# Fitting an antibody to a Bacillales transcriptional repressor

The target is a transcriptional repressor from Bacillales, or possibly one domain of it.

Target sequence: MDDHIVSVTQQVKHLGKRLTIQRRAVLLLMLTTRKFYTAKDIYHALKNEMPNITLSTVYTSLRFFVKMGIFKEHVHHDSPNQFECVVTMDEIQLPEVI

The binder is an antibody Fv, with each chain numbered sequentially.

Starting design: VH: QVQLVQSGAEVQKPGASVKVSCKASGYTFLGREINWVRQATGQGLEWMGWMFPFNGNTGYAQKFQGRVTLTRNTSISTAYMELTSLRSEDTAVYYCATGIETPEDPFDRLSYWGQGTLVTVSS VL: DIQLTQSPSSLSASVGDSVTITCRASQGSYGLLAWYQQRPGKVPEVLIYADDKLQSGVPSRFSGSGSGTDFTLTISSLQPEDVATYYCQKDYMTTETFGQGTRLEIK

The predicted pose of the binder on its target:
């Protein structure tokens, strides 16, 4: 798990971005639980550890990973959208920085 | 200096296609999505879509889904917007835009805009 | 797609006045809102981002507030150079939307 976080951190840094504490916490949650989460579920799962976390910071973290292809958004008509991590510990290989 | 330089003005007939380029410099091209926004004369800004150069992922406004294609050539740090089945209401200035977050300020916004490309669709 | 509706569509005010522009989303989301200024003949520029954060180099007379579906841009002590069209913009996971714009003129 820590090796995945280090690898993602390095790849994100090579893209000129930063894996913030909030982004790291969201990534770790999704890697370890392998569940489909709504943004609200993620917020409640992290709120006790990170009292300053907000739904907005959860949202920005989800958007970050969805655009990078690390998470997938499942759109639902009658319920909140859910998110899943589509990579595993063995499958996290961010493309090489050019 | 971050710069986005767009291709020149285009005149097209209804039913044709147009492809506008946006050459980026002054930042890591692979790491920042390029957004495309258009503005018809005397009208407001209309978001068309984004493209993430690293992996080619896109998101499109529903209005343009199926008519717009956003691509890139990473070797020359250039993004492209292609709009097909043109109509007179597609006459507008087309912009590319991006934002450069920093470690101290991780919030996205469209801080850098190309100069705009006028596309005129007339019969 | 989500719609952003700005009010008013246009307004005219005097130098020194305080004005407010509102932006209403057709449905709530956790996306962040930005405000852009477009002066005549120029490209848009960021004023406010992430709901209420002031862009570097923008005068402090500009401020943003609001949450959920209702957001406000406030311009205190209006200046002649504030003649522009103002747009709100909000993101929704993989899409974004602009408001229709508000034209500001100085009497």

The target's site centers on a helical stretch bearing Tyr59, Arg63 and Lys67, with Leu15, Lys17 and Arg23 nearby. Every structure and outcome here is computed, and none has been tested experimentally. Each mutant is compared with the working design, the best so far. Residues named as contact partners belong to the target.

## Heavy-chain arginine 32 to tyrosine and phenylalanine 52 to lysine; light-chain tyrosine 92 to phenylalanine

Heavy-chain Arg32 sits near the like-charged Lys17, heavy-chain Phe52 rests on Met68, and light-chain Tyr92 grazes Tyr59. What does moving the positive charge do?

The mutant comes out far behind in the prediction. Its pose is too uncertain to reveal contacts, though a new lysine may suit this positive surface poorly.

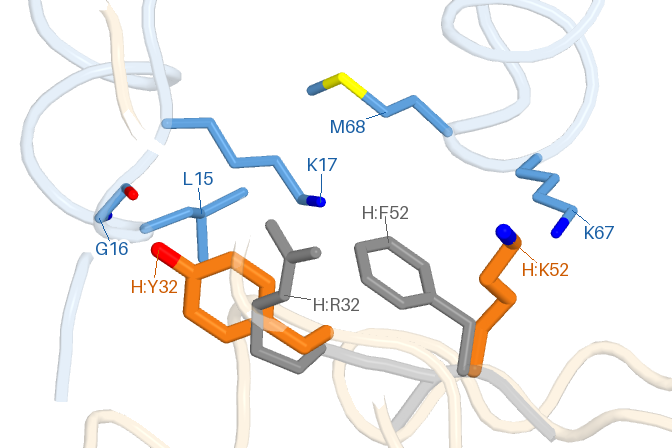
Heavy-chain Tyr32 and Lys52, laid onto the earlier pose near Lys17, Lys67 and Met68, with old side chains gray, new ones orange and target residues blue. The close-ups each come from a single predicted structure, whose polar contacts are dashed; only those that persist from model to model count as bonds in the text.

## Heavy-chain glycine 31 to asparagine and phenylalanine 54 to lysine; light-chain tyrosine 30 to arginine

Heavy-chain Gly31 brushes Leu15 and Lys17, while Phe54 lies against Leu15 and Pro95. Light-chain Tyr30 meets Leu55 and Tyr59. Can polar residues serve here?

Predicted binding is weaker. Heavy-chain Asn31 makes a backbone hydrogen bond to Arg18, but Lys54 finds no steady partner, and light-chain Arg30 keeps only Tyr59. Lost hydrophobic contact probably contributes.

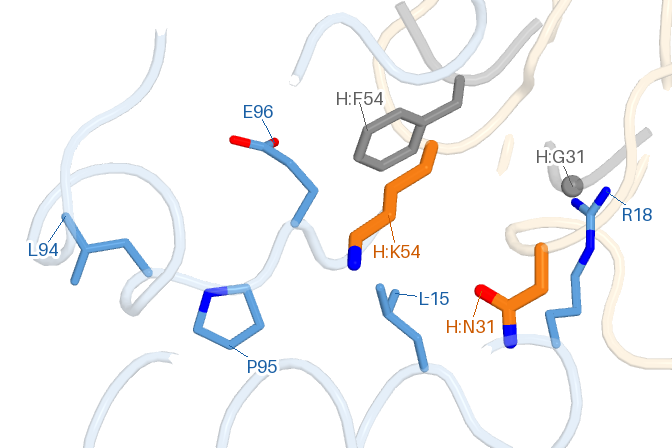
Heavy-chain Asn31 and Lys54 near Leu15, Arg18 and Pro95.

## Light-chain glycine 31 to leucine and tyrosine 92 to asparagine

Both original residues only skim Tyr59. Do such marginal positions matter?

These substitutions are predicted to diminish binding. Light-chain Leu31 has no stable contact, Asn92 grazes Arg63, and neighboring Met93 loses its backbone hydrogen bond to Tyr59, suggesting a disturbed loop.

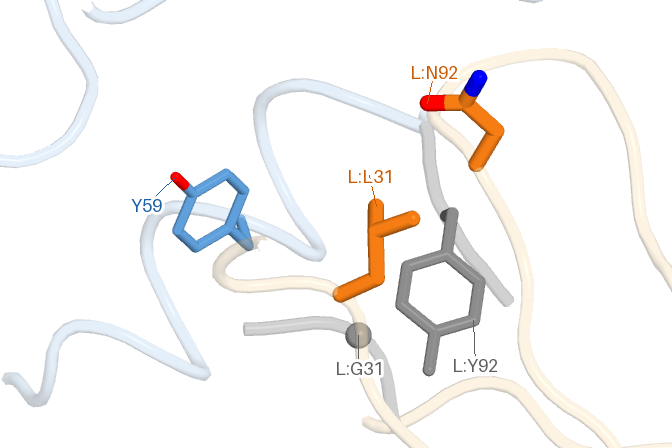
Light-chain Leu31 and Asn92 near Tyr59.

## Heavy-chain aspartate 108 to proline; light-chain tyrosine 30 to glutamate

Heavy-chain Asp108 forms a salt bridge with Arg63, and light-chain Tyr30 lies against Leu55 and Tyr59. What happens when one acid leaves and another arrives?

The mutant comes out ahead in the prediction and becomes the working design. Heavy-chain Pro108 rests against Arg63, and light-chain Glu30 against Tyr59. Proline may stiffen its loop while light-chain acids balance Arg63, although neither substitution is isolated.

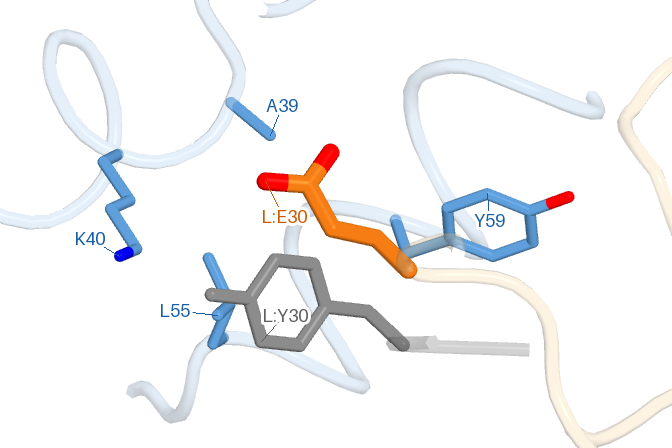
Light-chain Glu30 near Lys40, Leu55 and Tyr59.

## Heavy-chain proline 106 to leucine; light-chain methionine 93 and glutamate 96 to tryptophan

Heavy-chain Pro106 skims Arg23 and Thr60. Light-chain Met93 nestles among Tyr59, Leu62, Arg63, Val66, Glu73 and Phe83, while Glu96 pairs with Arg63. Is more bulk useful?

The mutant is predicted to bind far more weakly. Heavy-chain Leu106 reaches Arg23 and light-chain Trp93 still occupies the pocket, but Trp96 only grazes Arg63. Losing that salt bridge is a plausible cost.

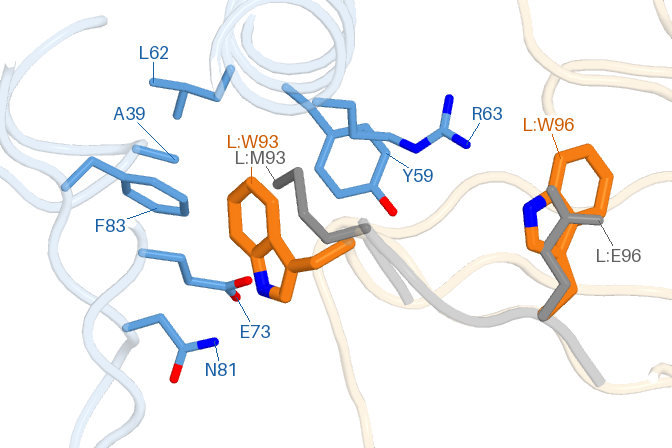
Light-chain Trp93 and Trp96 near Tyr59, Arg63 and Phe83.

## Heavy-chain leucine 30 to phenylalanine and phenylalanine 52 to aspartate

Heavy-chain Leu30 brushes His14, and Phe52 covers Met68. How does an acid fare here?

The prediction puts this mutant behind. Both new residues make only glancing contacts, and heavy-chain Asn55 loses its hydrogen bond to the Met68 backbone. Position 52 seems to prefer a nonpolar side chain.

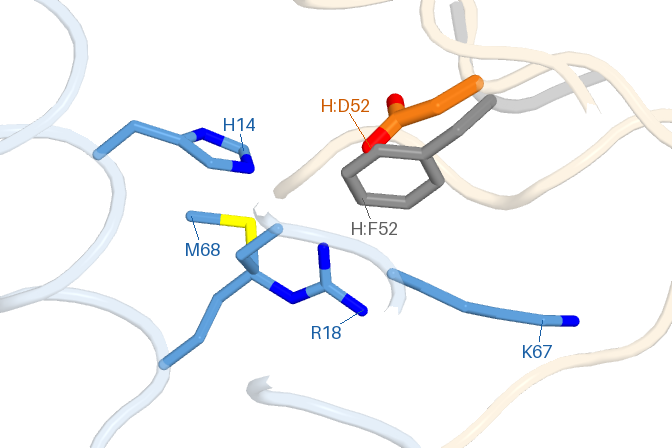
Heavy-chain Asp52 near Arg18, Lys67 and Met68.

## Heavy-chain phenylalanine 54 to methionine and proline 106 to phenylalanine

Heavy-chain Phe54 now contacts Val6, Gln11 and His14, while Pro106 skims Arg23 and Thr60. Does relocating a ring matter?

Predicted binding is about the same, so the working design stays. Heavy-chain Met54 meets Gln11, His14 and Met68, and Phe106 spreads across Thr20, Arg23, Thr57 and Thr60. Broader contact alone apparently guarantees nothing.

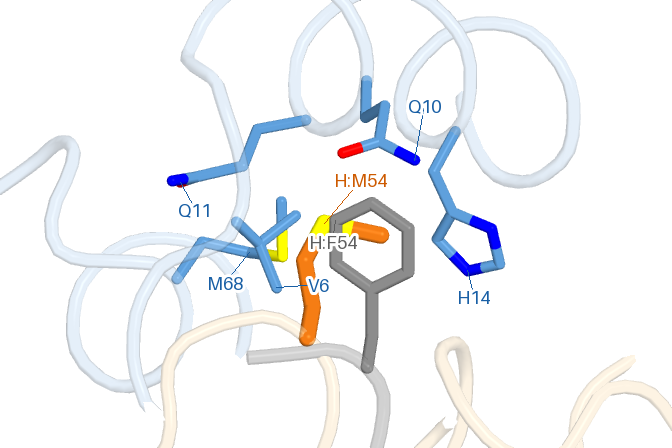
Heavy-chain Met54 near Gln11, His14 and Met68.

## Heavy-chain phenylalanine 107 to tyrosine; light-chain aspartate 91 to alanine

Heavy-chain Phe107 lies on Ser56 and Thr60. Light-chain Asp91 hydrogen-bonds to Tyr59 and forms a salt bridge with Arg63. What follows from adding a hydroxyl and removing an acid?

The pair is predicted to diminish binding. Heavy-chain Tyr107 keeps Thr60, but light-chain Ala91 hardly reaches Arg63. The missing carboxylate is the likelier cause.

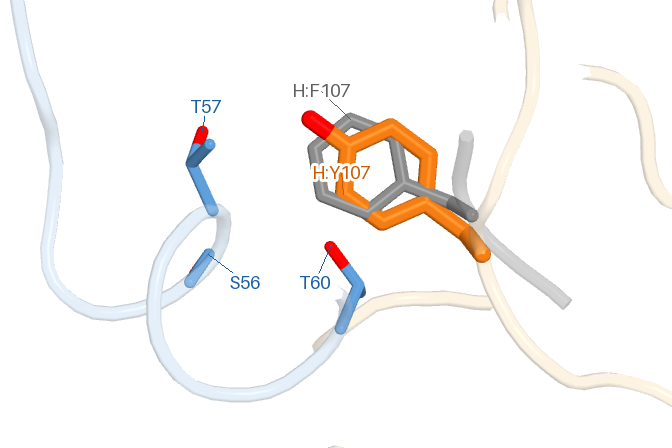
Heavy-chain Tyr107 near Ser56, Thr57 and Thr60.

## Heavy-chain phenylalanines 54 and 107 to tyrosine; light-chain methionine 93 to isoleucine

Heavy-chain Phe54 contacts Val6, Gln11 and His14, and Phe107 contacts Ser56 and Thr60. Light-chain Met93 fills the pocket between Tyr59 and Phe83. Do conservative substitutions register?

Together they are predicted to boost binding, and all are kept. Heavy-chain Tyr54 hydrogen-bonds to Gln11 and rests on Leu15 and Pro95, while Tyr107 holds Thr60. Light-chain Ile93 retains the pocket and adds a backbone hydrogen bond to Lys67. Gaining polar bonds while staying snug may explain the result.

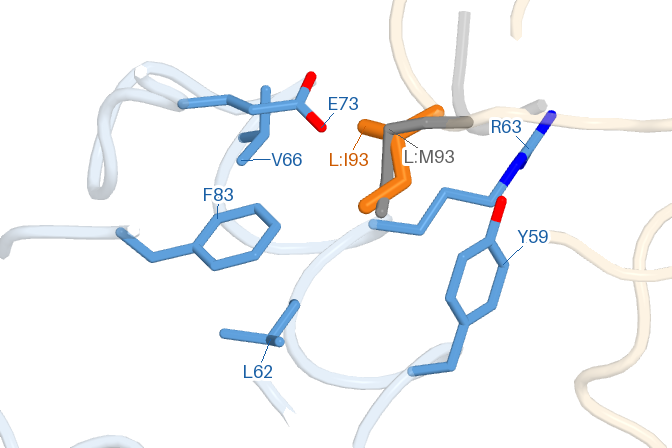
Light-chain Ile93 among Tyr59, Leu62, Val66 and Phe83.

## Heavy-chain phenylalanine 52 to leucine and asparagine 57 to isoleucine; light-chain isoleucine 93 to valine

Heavy-chain Phe52 touches Leu15, Lys67 and Met68, and Asn57 hydrogen-bonds to the Lys67 backbone. Light-chain Ile93 sits in its pocket. How do these aliphatic replacements fare?

In the prediction, they fall far behind. Heavy-chain Leu52 and Ile57 merely graze Lys67 and Met68, and light-chain Val93 loses Leu62 and the bond to Lys67. The grip around Lys67 seems to loosen from both chains.

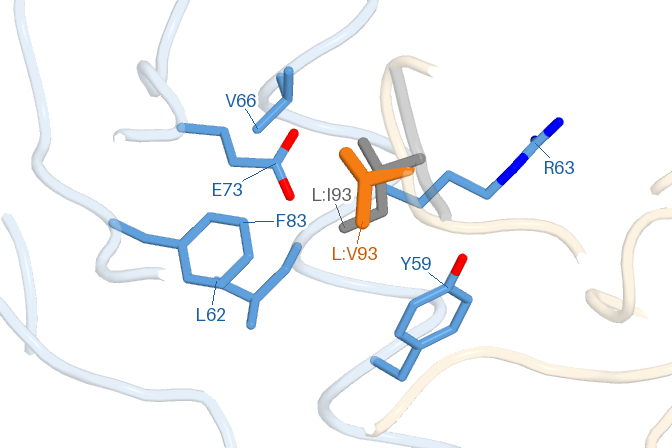
Light-chain Val93 near Tyr59, Leu62 and Phe83.

## Heavy-chain threonine 28 to asparagine; light-chain glutamate 30 to tyrosine and tyrosine 92 to glutamate

Heavy-chain Thr28 rests on Leu15. Light-chain Glu30 skims Lys40, Tyr59 and Pro80, while the Tyr92 backbone bonds to Tyr59. Can acid and ring trade places?

The prediction is roughly level, and nothing is kept. Heavy-chain Asn28 bonds to the Leu15 backbone, and light-chain Tyr30 covers Ala39, Leu55, Tyr59 and Pro80, but Glu92 loses the backbone bond. Gains and losses may cancel.

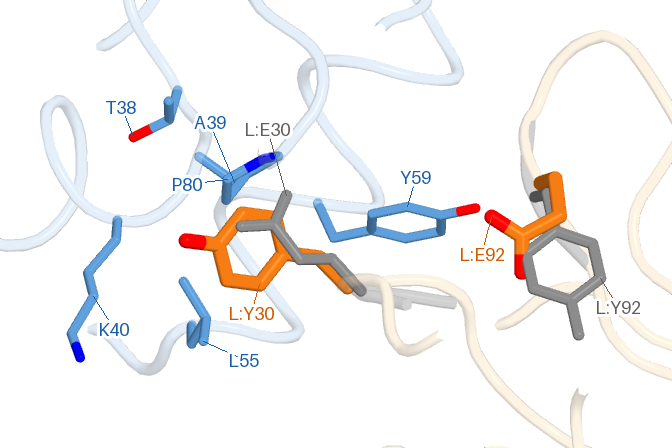
Light-chain Tyr30 and Glu92 near Ala39, Leu55, Tyr59 and Pro80.

## Light-chain glutamate 30 to tyrosine and glycine 31 to serine

Both old residues lightly touch Tyr59, and light-chain Glu30 also skims Lys40 and Pro80. How does the ring fare beside serine?

Binding is predicted to be much weaker. Light-chain Ser31 meets Tyr59, Tyr30 holds only Leu55, and heavy-chain contacts with Thr20 and Thr60 vanish. The loop may need glycine's flexibility, though net charge changes too.

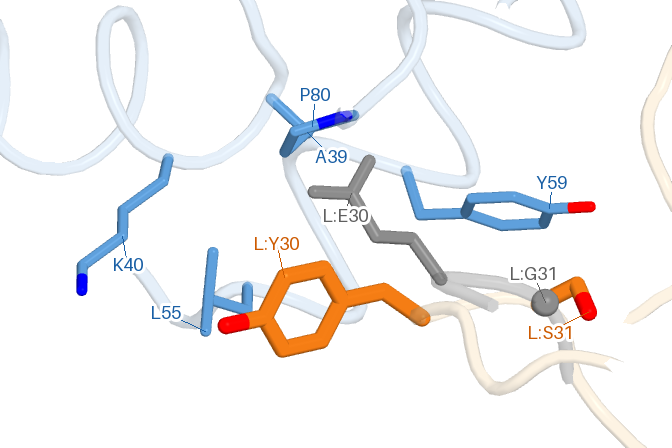
Light-chain Tyr30 and Ser31 near Leu55 and Tyr59.

## Heavy-chain arginine 32 to glutamate, phenylalanine 52 to leucine and proline 106 to threonine

Heavy-chain Arg32 still faces Lys17, Phe52 touches Leu15, Lys67 and Met68, and Pro106 rests on Thr60. What does a charge reversal do in this company?

The mutant is predicted to bind more tightly and becomes the working design. Heavy-chain Glu32 forms a salt bridge with Lys17, Leu52 leans on Lys67, Thr106 meets Arg23, and Tyr107 gains a hydrogen bond to Ser56. Turning repulsion into attraction is the likeliest reason, though it is not tested alone.

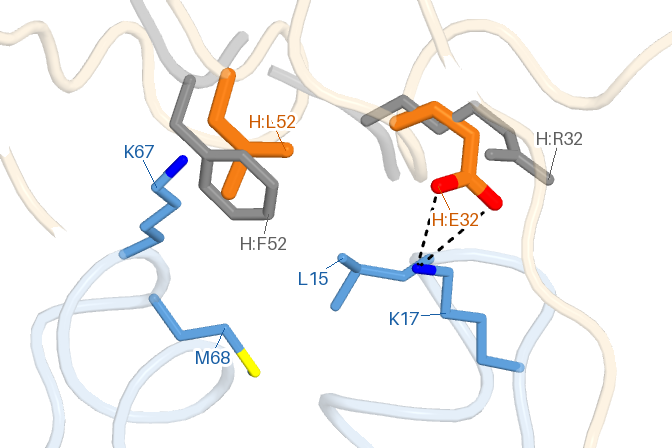
Heavy-chain Glu32 and Leu52 near Lys17, Lys67 and Met68.

## Heavy-chain glycine 31 to alanine and threonine 106 to proline; light-chain glycine 31 to serine

The heavy-chain Gly31 backbone bonds to Lys17, and Thr106 contacts Arg23. Light-chain Gly31 brushes Tyr59. Is there room for small side chains?

This mutant comes out behind in the prediction. Heavy-chain Ala31 touches Leu15 and Lys17 without the bond, Pro106 only skims Arg23 and Thr60, and light-chain Ser31 meets Tyr59. Replacing the glycines may reshape their loops.

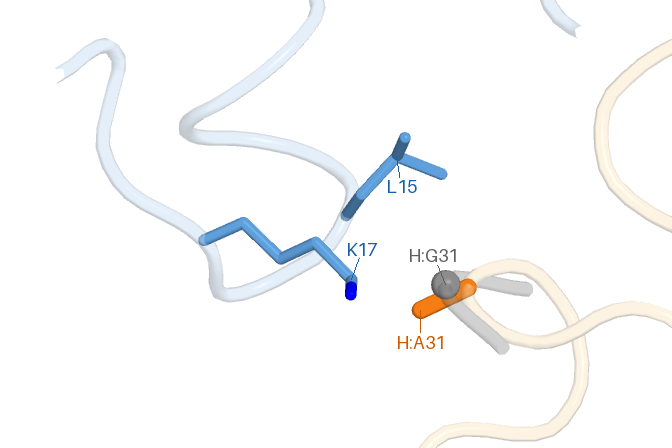
Heavy-chain Ala31 near Leu15 and Lys17.

## Heavy-chain tyrosine 54 and threonine 106 to leucine

Heavy-chain Tyr54 bonds to Gln11 and contacts His14, Leu15, Leu94 and Pro95, while Thr106 meets Arg23. Can leucine stand in for both?

Predicted binding hardly moves, and the working design stays. Heavy-chain Leu54 meets Gln11, His14 and Met68, Leu106 keeps Arg23, and Glu32 switches from Lys17 to Arg18. Alternative partners apparently compensate.

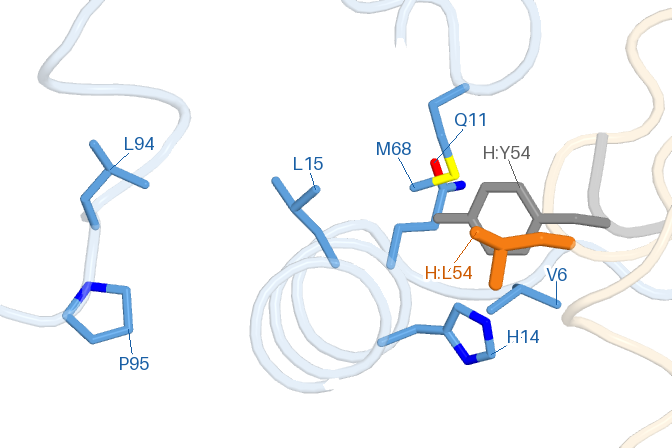
Heavy-chain Leu54 near Gln11, His14 and Met68.

## Heavy-chain proline 108 to aspartate; light-chain isoleucine 93 to leucine

Heavy-chain Pro108 lies against Arg63, and light-chain Ile93 fills its pocket. What do the original acid and an isomer offer?

The mutant is predicted to bind more weakly. Heavy-chain Asp108 regains its salt bridge with Arg63, but Glu33 loses its own. Light-chain Leu93 keeps side-chain contact only with Glu73, suggesting that shape matters in the pocket.

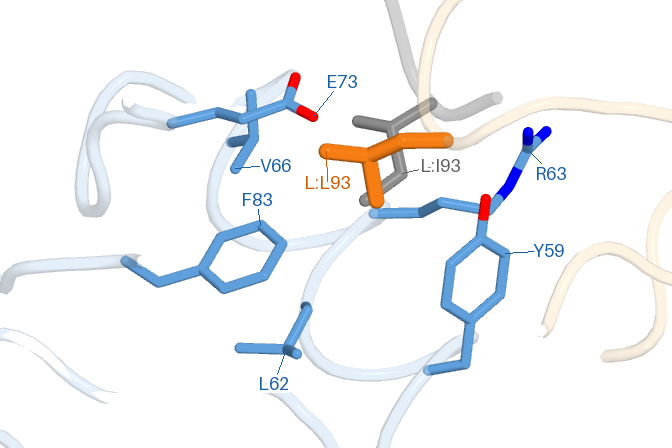
Light-chain Leu93 near Tyr59, Glu73 and Phe83.

## Heavy-chain asparagine 55 to aspartate; light-chain aspartate 91 to leucine

Heavy-chain Asn55 bonds to the backbone of Lys67 and Met68. Light-chain Asp91 engages Tyr59 and Arg63. Can the acid move between chains?

The move is predicted to diminish binding. Heavy-chain Asp55 only brushes Met68, probably because it lacks asparagine's hydrogen-bond donor. Light-chain Leu91, like alanine earlier, gives up the salt bridge.

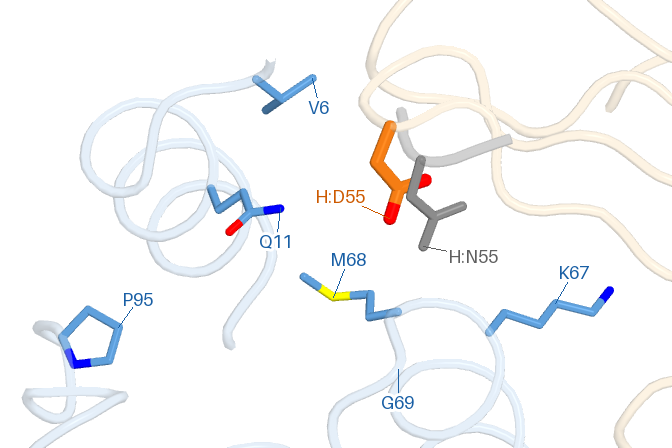
Heavy-chain Asp55 near Lys67, Met68 and Gly69.

## Heavy-chain tyrosine 54 to phenylalanine and proline 108 to arginine; light-chain isoleucine 93 to alanine

Heavy-chain Tyr54 bonds to Gln11, Pro108 rests on Arg63, and light-chain Ile93 occupies the pocket. What comes of trimming two side chains and adding a charge?

The prediction places the mutant behind. Heavy-chain Phe54 loses the hydrogen bond, Arg108 approaches the like-charged Lys67, and light-chain Ala93 largely vacates the pocket. Each could contribute.

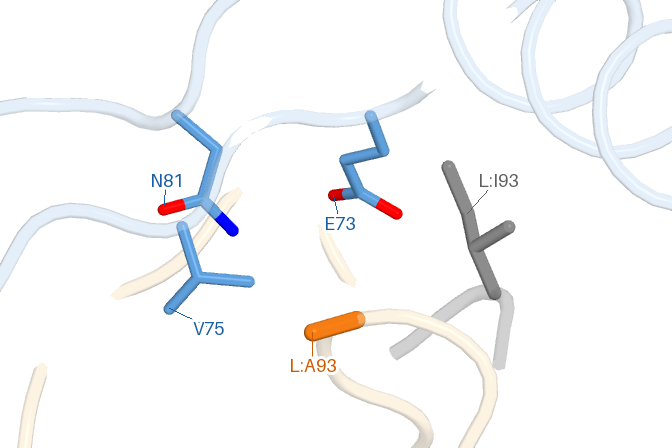
Light-chain Ala93 near Glu73, Val75 and Asn81, with the old binder laid onto the new pose.

## What this target wants from a binder

The best design comes out far ahead of the start in the prediction, with a confidently modelled interface. It carries heavy-chain Glu32, Leu52, Tyr54, Thr106, Tyr107 and Pro108, and light-chain Glu30 and Ile93.

Final design: VH: QVQLVQSGAEVQKPGASVKVSCKASGYTFLGEEINWVRQATGQGLEWMGWMLPYNGNTGYAQKFQGRVTLTRNTSISTAYMELTSLRSEDTAVYYCATGIETPEDTYPRLSYWGQGTLVTVSS VL: DIQLTQSPSSLSASVGDSVTITCRASQGSEGLLAWYQQRPGKVPEVLIYADDKLQSGVPSRFSGSGSGTDFTLTISSLQPEDVATYYCQKDYITTETFGQGTRLEIK

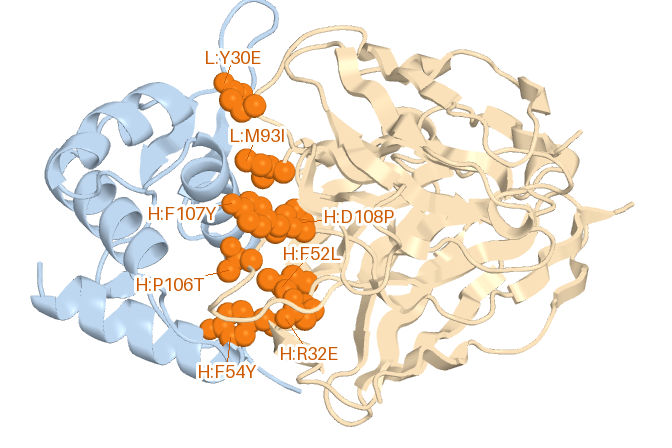
The final complex, with the target pale blue, the binder pale orange and side chains that differ from the start as orange spheres.

The predictions favor acids facing the target's positive charges: heavy-chain Glu32 and Glu101 at Lys17, heavy-chain Glu33 at Arg63 and Lys67, and light-chain Asp91 and Glu96 at Arg63. They also favor isoleucine at light-chain 93, filling the pocket between Tyr59 and Phe83, and heavy-chain Asn55 and Asn57, bonding to the target's backbone around Lys67.

Heavy-chain 52 appears to need a nonpolar side chain, and 54 a sizable, mostly hydrophobic one. Heavy-chain 106 seems more tolerant, while proline at 108 and tyrosine at 107 both arrive in favored combinations.

The predictions disfavor adding lysine or arginine, removing the light-chain acids at Arg63, shrinking light-chain 93, and replacing Gly31 in either chain. Because substitutions always come in groups, each of these preferences remains an inference.